# An antibody against the BppU N-terminal domain, residue by residue

A glutamate in a run of acidic loop residues marks this site on a bacterial BppU N-terminal domain-containing protein. In the starting antibody Fv, CDR-H3 forms a salt bridge with it and lies along the neighbouring strand, while the light chain meets the target's N-terminal segment. All structures and binding outcomes here are computed rather than measured.

Target sequence: MAVQKNWEVDQNTTFKFQVQYTEDDEVTPIDLTGATAKMQVRDTKGGSKLAFTLTSPLGGITIDGPTGTLSIVITPTQTNKLFYPKSSYDVMVIDSNGNKIKIVEGFMTLSRSVTI

Starting antibody: VH: EVQLVESGGGLVQPGGSLRLSCAASGFSLEYFWMNWVRQAPGKGLEWVGEIKNKADGGTTHYAESVKGRFTISRDDSKNSLYLQMNSLKTEDTAVYYCARGFSDLFRIPRNGKYYYPWGQGTTVTVSS VL: DIVMTQTPLSLSVTPGQPASISCKSSQSLVDSNGNTLLNWVLQKPGQSPQRLIYEVSNRLSGVPDRFSGSGSGTDFTLKISRVEAEDVGVYYCMQDRDGLTFGQGTKLEIK

The two are predicted to dock like this:
Amino acid sequence: MAVQKNWEVDQNTTFKFQVQYTEDDEVTPIDLTGATAKMQVRDTKGGSKLAFTLTSPLGGITIDGPTGTLSIVITPTQTNKLFYPKSSYDVMVIDSNGNKIKIVEGFMTLSRSVTI
Amino acid sequence: EVQLVESGGGLVQPGGSLRLSCAASGFSLEYFWMNWVRQAPGKGLEWVGEIKNKADGGTTHYAESVKGRFTISRDDSKNSLYLQMNSLKTEDTAVYYCARGFSDLFRIPRNGKYYYPWGQGTTVTVSS
Amino acid sequence: DIVMTQTPLSLSVTPGQPASISCKSSQSLVDSNGNTLLNWVLQKPGQSPQRLIYEVSNRLSGVPDRFSGSGSGTDFTLKISRVEAEDVGVYYCMQDRDGLTFGQGTKLEIK
């Protein structure tokens, strides 16, 4: 079951965050060795226009398998592709057994760049 | 089950001292800033103070009404939070709650459930 | 200190009708990471407080989707699309950017 998390994203900036997948105790890491991850950002949920995609291991998502930690980096080029005031996203993990898990979803609210 | 349980409340005279405890279970206190909050009879919720986790410096901050009189401490090895209250005044009469605060690593439990627990509170009465 | 101002201070609502509570902070609640640290807390009669919504709009697990939060900067709103009997209690907005300061509370009652 996906956790909901909304972000405010500054246009034309690097945006980073980390998440850790844990047992129900909120602290014991789940080993994601051999897992892959994918994140997509769209203008609305369910059939909307794709702004960009992030993938592991080299497409903006890094997985530290033993700690269950995903490090996510969105580039300034990618944050410049956000045109709508509010976009939807989710992060999907495929574990080493092929199970597909949506771990987090929510909205990204755009703050437009003033600096040239 | 994620829980916070406060204890140590009681009746004390003005000028007296009292030490409250908060025991955490079902999660590790060391990853979180922790707070004390109080509620005077018939009144709203009032923040008392915070203590950051050790990774963020372990520093404390207090409401002006208690600064210099109250001290927050934590013992992460015992999964416990403490509030030492000195020079108590009648306006300190309240139910005292501990509350889990900020943590900078966004953790996603497998069951997808966050609780953000509050304790049940412990009652402090300061009167002559 | 960040002052939180809540309106109205009481609501009496017929079951099934919507409710709306406004909250205004004296300062921006946006932190250095761009997160807006506004929460909604419910205290049911005889119970300790419980958080419903964190960071403006994120519902905690088990919170019904009839509860929604919105706002930005210093102005925030909690909406309940259809009030049920179990929703009675005192609702507080709370900031956790600098300590944990609370609005005055809004008592929700059923007509």

Antibody residues carry H: for the heavy chain or L: for the light chain, and target residues have no prefix. Numbering is sequential along each chain.

## The heavy-chain loops and CDR-L2

How does predicted affinity change with H:Ile108Asn?

It falls sharply, and the starting design remains the running best. This CDR-H3 isoleucine nestles among Val3, Val19, Tyr21, Ile103 and Val104, while its backbone pairs with those of Gln20 and Thr22. The asparagine design yields no reliable model of the complex, plausibly because a polar amide is costly to bury among hydrophobic side chains.

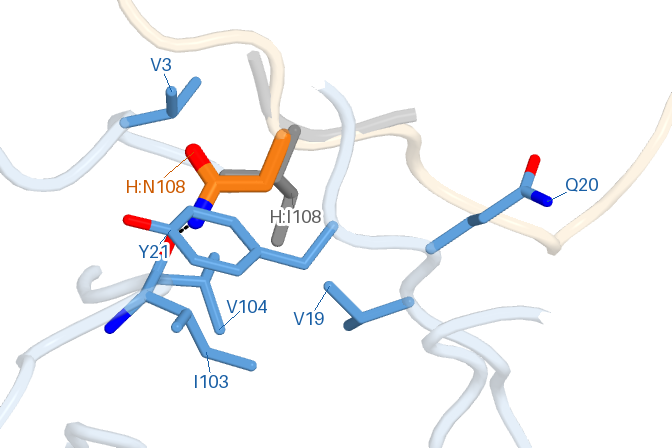
H:Ile108Asn, with the old side chain gray, the new one orange, and target residues Val3, Val19, Gln20, Tyr21, Ile103 and Val104 blue. These views use one predicted model apiece and draw its polar contacts as dashes; the discussion ignores those that don't recur across predictions.

If H:Phe32Ser were the only difference from the running best, would predicted binding remain the same?

No, it would decrease, so phenylalanine stays. Neither residue at this CDR-H1 position touches the target consistently, and elsewhere L:Asn35 gains a hydrogen bond to Lys5. The contacts do not explain the decline.

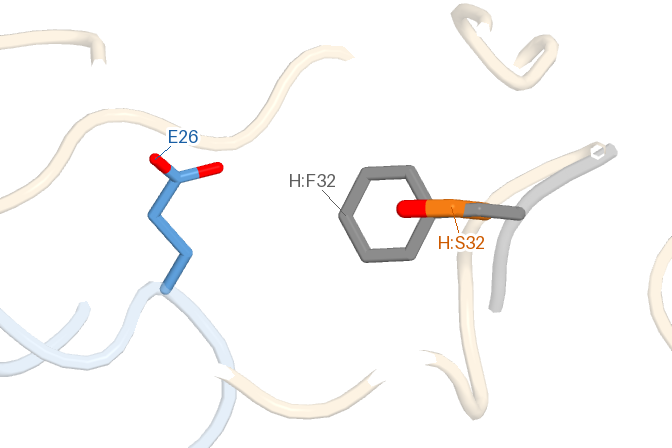
H:Phe32Ser, shown with the target's Glu26.

Is any binding penalty predicted from L:Asn58Ile?

None; the prediction is a bonus, and this becomes the running best. The CDR-L2 asparagine rests against Lys5 and Asn6 and hydrogen-bonds to the latter's side chain and backbone. Isoleucine leans on Gln4 instead. Meanwhile, H:Phe106 reaches Trp7 and Val104, and H:Arg110 pairs its backbone with that of Met1. Releasing the polar contacts may let CDR-H3 settle more favorably.

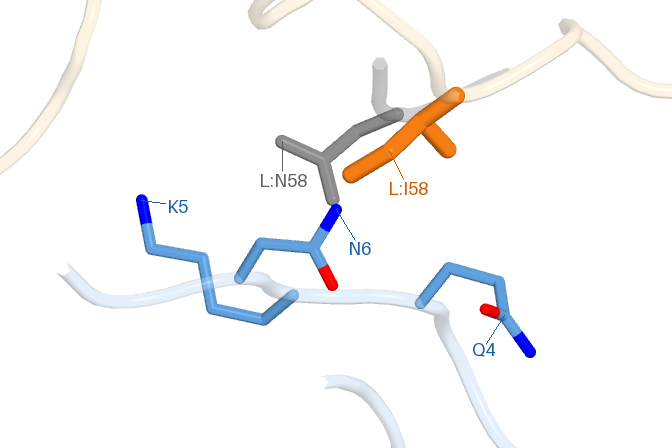
L:Asn58Ile beside the target's Gln4, Lys5 and Asn6.

What happens to predicted affinity with H:Asn111Ser + H:Tyr114His + L:Ile58Asn?

It drops steeply, and none of these is kept. In CDR-H3, serine preserves the backbone hydrogen bond to Asp24 and exchanges packing for a side-chain hydrogen bond, while histidine touches Val3 as tyrosine does. The light-chain reversion restores the Lys5 and Asn6 contacts, and the recent gains at H:Phe106 and H:Arg110 vanish, although H:Arg107 and H:Arg110 add hydrogen bonds to the acidic loop. The reversion probably contributes, but the shares cannot be separated.

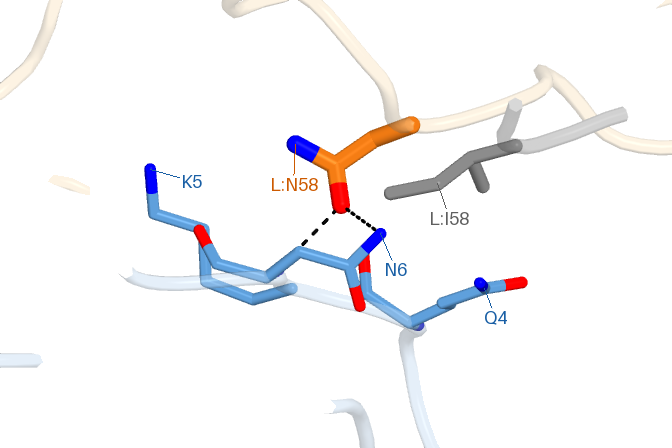
L:Ile58Asn with the target's Gln4, Lys5 and Asn6.

With H:Pro109Lys as the only change, would predicted binding stay the same?

No, it would decrease greatly, so proline is retained. It sits in CDR-H3 against Asp24 and Glu26. Lysine might seem suited to those acids, but this design cannot be placed on the target with confidence. Proline's rigid ring may hold the loop in the shape needed for strand pairing.

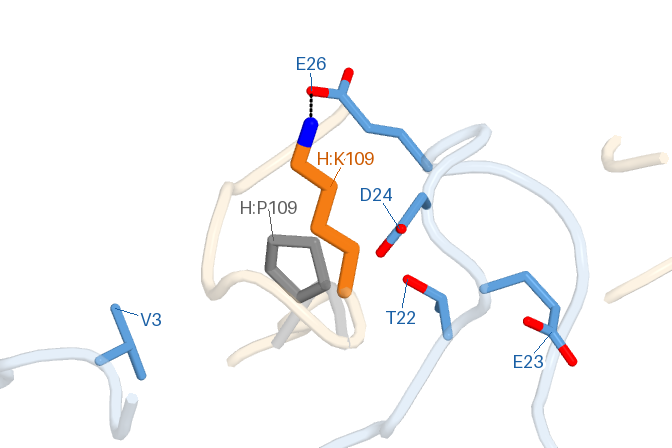
H:Pro109Lys amid the target's Val3, Thr22, Glu23, Asp24 and Glu26.

## CDR-L1 and the length of CDR-H3

Does L:Asn35Gln carry a predicted binding penalty?

None, and no real bonus either, so the running best is unchanged. Both amides hydrogen-bond to Lys5 from CDR-L1, and the longer glutamine also lies against Lys5 and Trp7. The cost of ordering a more flexible side chain may offset that packing.

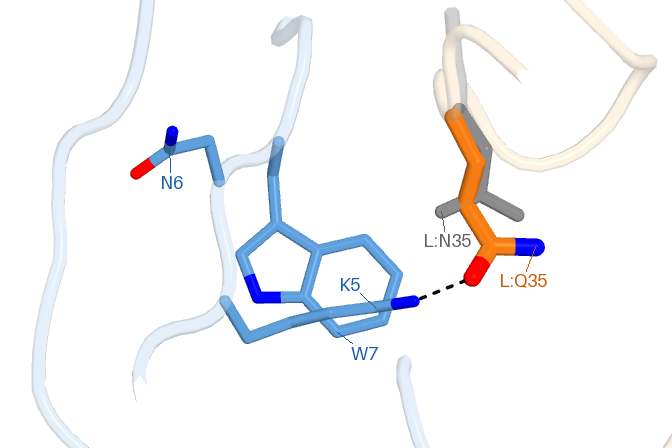
L:Asn35Gln near the target's Lys5, Asn6 and Trp7.

How does predicted affinity respond to H:Tyr114Phe?

It falls a long way, and the substitution is dropped. Either ring touches Val3, but with phenylalanine here, H:Phe106 parts from Trp7 and Val104. Only a hydroxyl is removed, which suggests that a polar tip matters near the acidic loop, although no hydrogen bond from it to the target is seen.

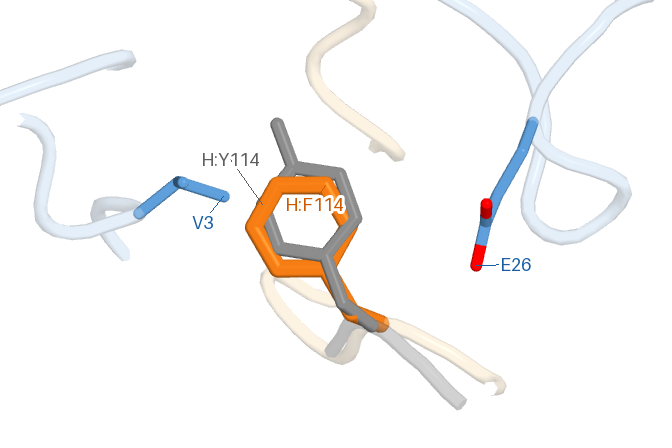
H:Tyr114Phe with the target's Val3 and Glu26.

If H:Phe27Ala + H:Phe106Val + H:Pro109Arg were the only differences, would predicted binding hold?

No, it would weaken greatly, and the set is discarded. In the running best, H:Phe27 of CDR-H1 only grazes Asp25, H:Phe106 fits against Lys5, Trp7, Val19 and Val104, and H:Pro109 meets the acidic loop. The new design has no trustworthy bound arrangement. Losing proline could suffice, given the lysine result, but either missing aromatic ring may also matter.

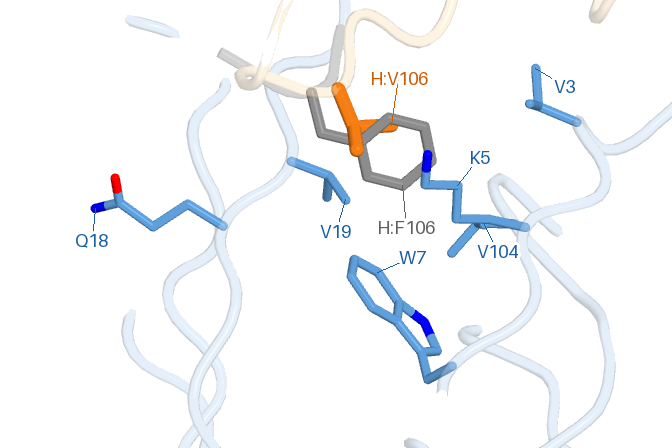
H:Phe106Val among the target's Val3, Lys5, Trp7, Gln18, Val19 and Val104.

Any expected binding penalty from H:Tyr114Pro?

Yes, a large one, so tyrosine stays. Proline still touches Val3, but H:Phe106 loses Trp7 and Val104. New contacts from H:Leu105 to Val19, H:Arg107 to the Glu26 backbone and L:Asn35 to Trp7 do not compensate. Like phenylalanine, proline lacks a polar tip, and it may also strain the loop.

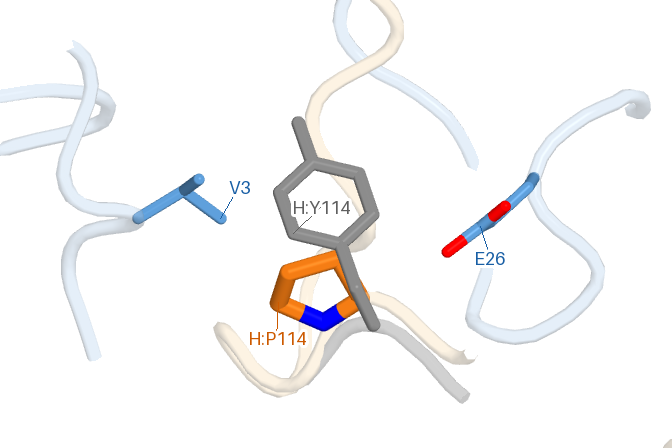
H:Tyr114Pro alongside the target's Val3 and Glu26.

What does H:Arg107His do to predicted affinity?

It lowers it sharply, and arginine is retained. Arginine stretches across Thr22 and Val27. Histidine keeps Thr22, leaves Val27, lies against Gln20, and hydrogen-bonds to Gln20 and the Glu26 backbone. H:Pro109 gains Val3, but H:Phe106 again loses Trp7 and Val104. The added hydrogen bonds apparently cannot repay the altered packing.

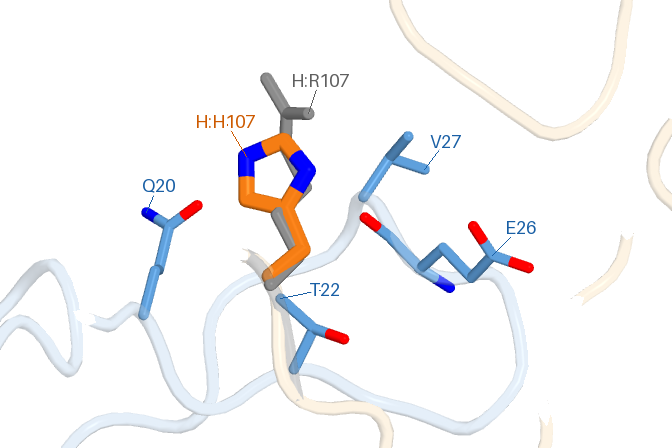
H:Arg107His with the target's Gln20, Thr22, Glu26 and Val27.

## The N-terminal segment, hydrophobic patch and acidic loop

Would predicted binding remain the same if L:Ile58Leu were the sole difference?

No, it would decrease, so isoleucine stays. Both isomers rest on Gln4, and the leucine design adds contact between L:Asn35 and Trp7. Isoleucine's branching close to the backbone may fit better, but the contacts themselves offer no explanation.

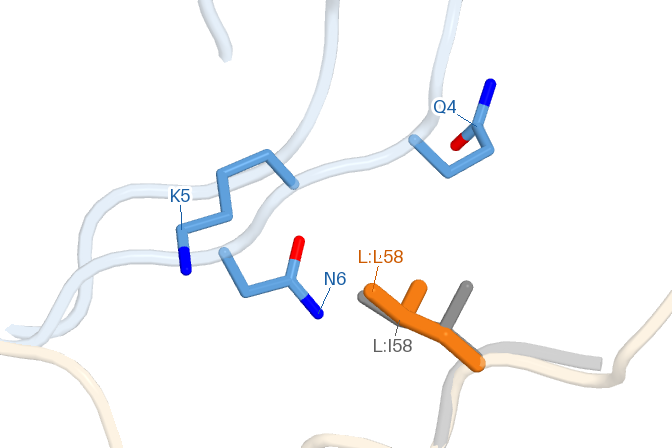
L:Ile58Leu next to the target's Gln4, Lys5 and Asn6.

Is there a computed binding penalty for H:Ile108Pro?

Yes, there is a penalty, and the design is set aside. Proline keeps Val3, Val19 and the backbone pairing with Thr22, but no longer reaches Tyr21, Ile103 or Val104. Pairing with Gln20 also disappears, consistent with proline's missing amide hydrogen. Neighbouring contacts shift too, but a less filled patch and interrupted strand pairing are the likely costs.

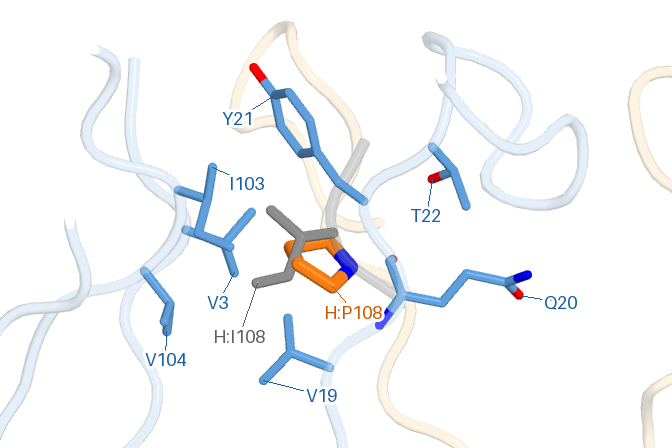
H:Ile108Pro among the target's Val3, Val19, Gln20, Tyr21, Thr22, Ile103 and Val104.

Where does predicted affinity go with H:Asn111Arg?

It goes far down, so asparagine remains. Arginine keeps the packing and backbone hydrogen bond with Asp24 and adds a salt bridge to it. However, H:Phe106 loses Trp7 and Val104, and H:Arg110 loses Met1. Accommodating the longer side chain may shift the loop at a cost that an added charge pair cannot cover.

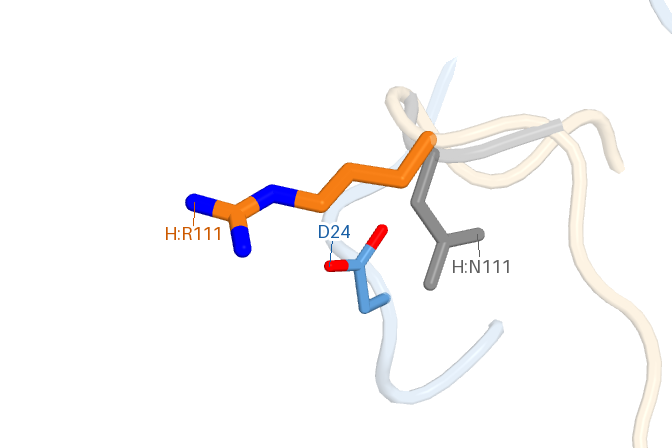
H:Asn111Arg beside the target's Asp24.

If only L:Asn35Thr distinguished a design from the running best, would predicted binding be the same?

No, it would increase, and threonine joins the running best. It hydrogen-bonds to Lys5 just as asparagine does, so the contacts leave the gain unexplained. Since the longer glutamine makes little difference, a compact, branched side chain may offer that bond with less flexibility to lose.

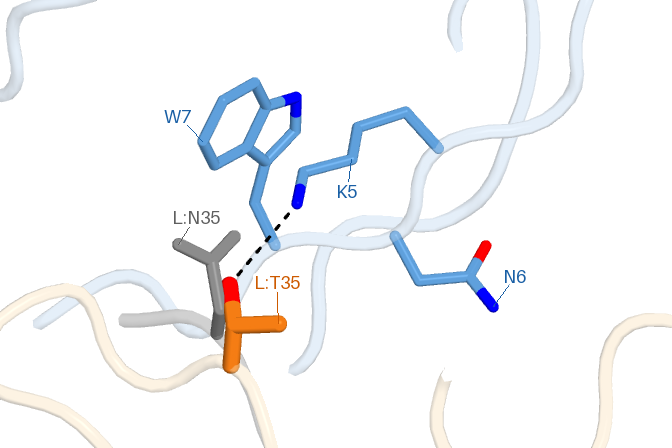
L:Asn35Thr with the target's Lys5, Asn6 and Trp7.

Any predicted binding penalty from H:Leu105Ile + H:Tyr114Lys + H:Tyr115Lys?

None; together they bring a bonus, and all are carried forward. H:Ile105 spreads over Gln18, Val19 and Gln20, where leucine in the previous running best touches only Gln20. H:Lys114 keeps Val3 and forms a salt bridge with Glu26, while H:Lys115 preserves a backbone hydrogen bond to that glutamate. H:Arg107 moves from Thr22 to Gln20 and Glu26.

Positive charge plausibly suits the acidic loop, though no single substitution can take the credit. H:Phe106 loses Trp7 and Val104 here too, so those contacts are not essential to a favorable prediction.

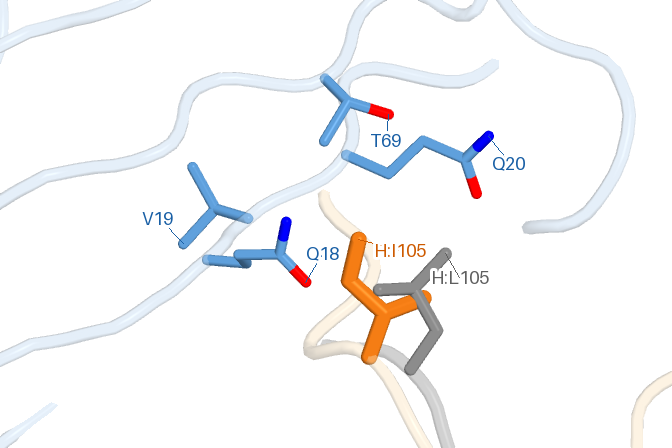
H:Leu105Ile with the target's Gln18, Val19, Gln20 and Thr69.

How is predicted affinity affected by L:Thr36Lys?

It holds about steady, and the running best keeps threonine. In CDR-L1, threonine hydrogen-bonds to Glu8, whereas lysine lies against it and forms a salt bridge. The attraction may be balanced by the cost of stripping water from the charges and restraining a long side chain.

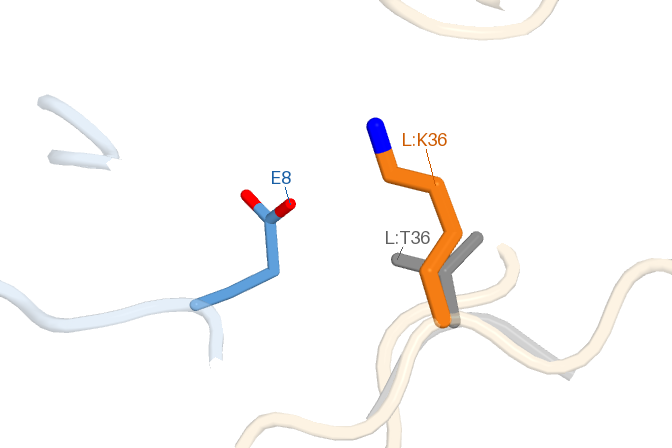
L:Thr36Lys beside the target's Glu8.

With H:Ile108Leu alone, would predicted binding remain the same?

Yes, about the same, so isoleucine stays. Leucine covers the same hydrophobic residues, maintains backbone pairing with Gln20 and Thr22, and adds packing against Gln20, while H:Arg107 regains Thr22. The patch seems to accept either isomer.

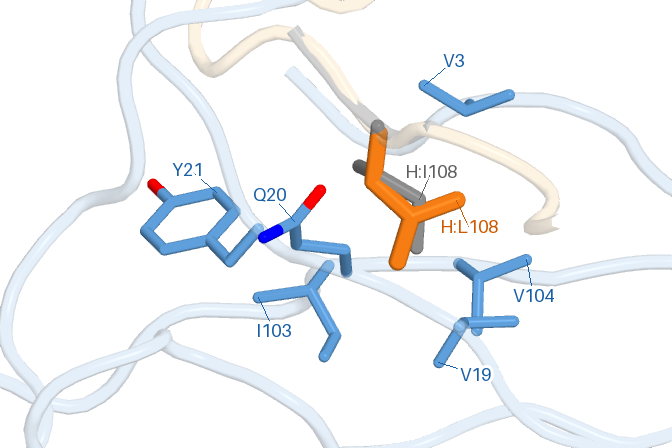
H:Ile108Leu among the target's Val3, Val19, Gln20, Tyr21, Ile103 and Val104.

## The whole interface

The best design overall carries H:Leu105Ile + H:Tyr114Lys + H:Tyr115Lys + L:Asn35Thr + L:Asn58Ile. It is predicted to bind far better than the starting antibody, and its interface is modelled with confidence.

Final antibody: VH: EVQLVESGGGLVQPGGSLRLSCAASGFSLEYFWMNWVRQAPGKGLEWVGEIKNKADGGTTHYAESVKGRFTISRDDSKNSLYLQMNSLKTEDTAVYYCARGFSDIFRIPRNGKKKYPWGQGTTVTVSS VL: DIVMTQTPLSLSVTPGQPASISCKSSQSLVDSNGTTLLNWVLQKPGQSPQRLIYEVSIRLSGVPDRFSGSGSGTDFTLKISRVEAEDVGVYYCMQDRDGLTFGQGTKLEIK

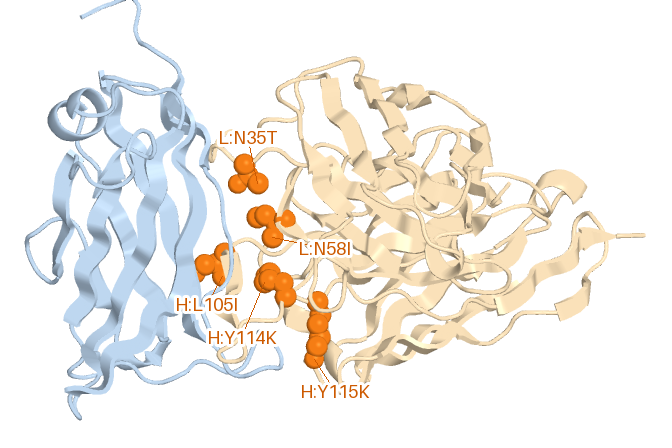
The final complex, with the target pale blue, the antibody pale orange and the side chains that differ from the start as orange spheres.

The predictions favor a CDR-H3 that pairs its backbone with Gln20 and Thr22 and places isoleucine or leucine at H:108, among Val3, Val19, Tyr21, Ile103 and Val104. Around that anchor they favor retaining H:Arg107, H:Pro109 and H:Asn111. H:Phe106 and H:Arg110 also carry much of the modelled interface, though neither is varied alone. Lysines at H:114 and H:115, near Glu26, are favored as a set with isoleucine at H:105.

On the light chain, the predictions prefer side chains branched near the backbone: isoleucine at L:58 against Gln4, and threonine at L:35 bonding to Lys5. Either threonine or lysine at L:36 serves Glu8.

They disfavor asparagine or proline at H:108, a basic residue replacing H:Pro109, phenylalanine or proline at H:114, and serine at H:32. An extra salt bridge or hydrogen bond does not by itself ensure better predicted binding, even beside such an acidic loop.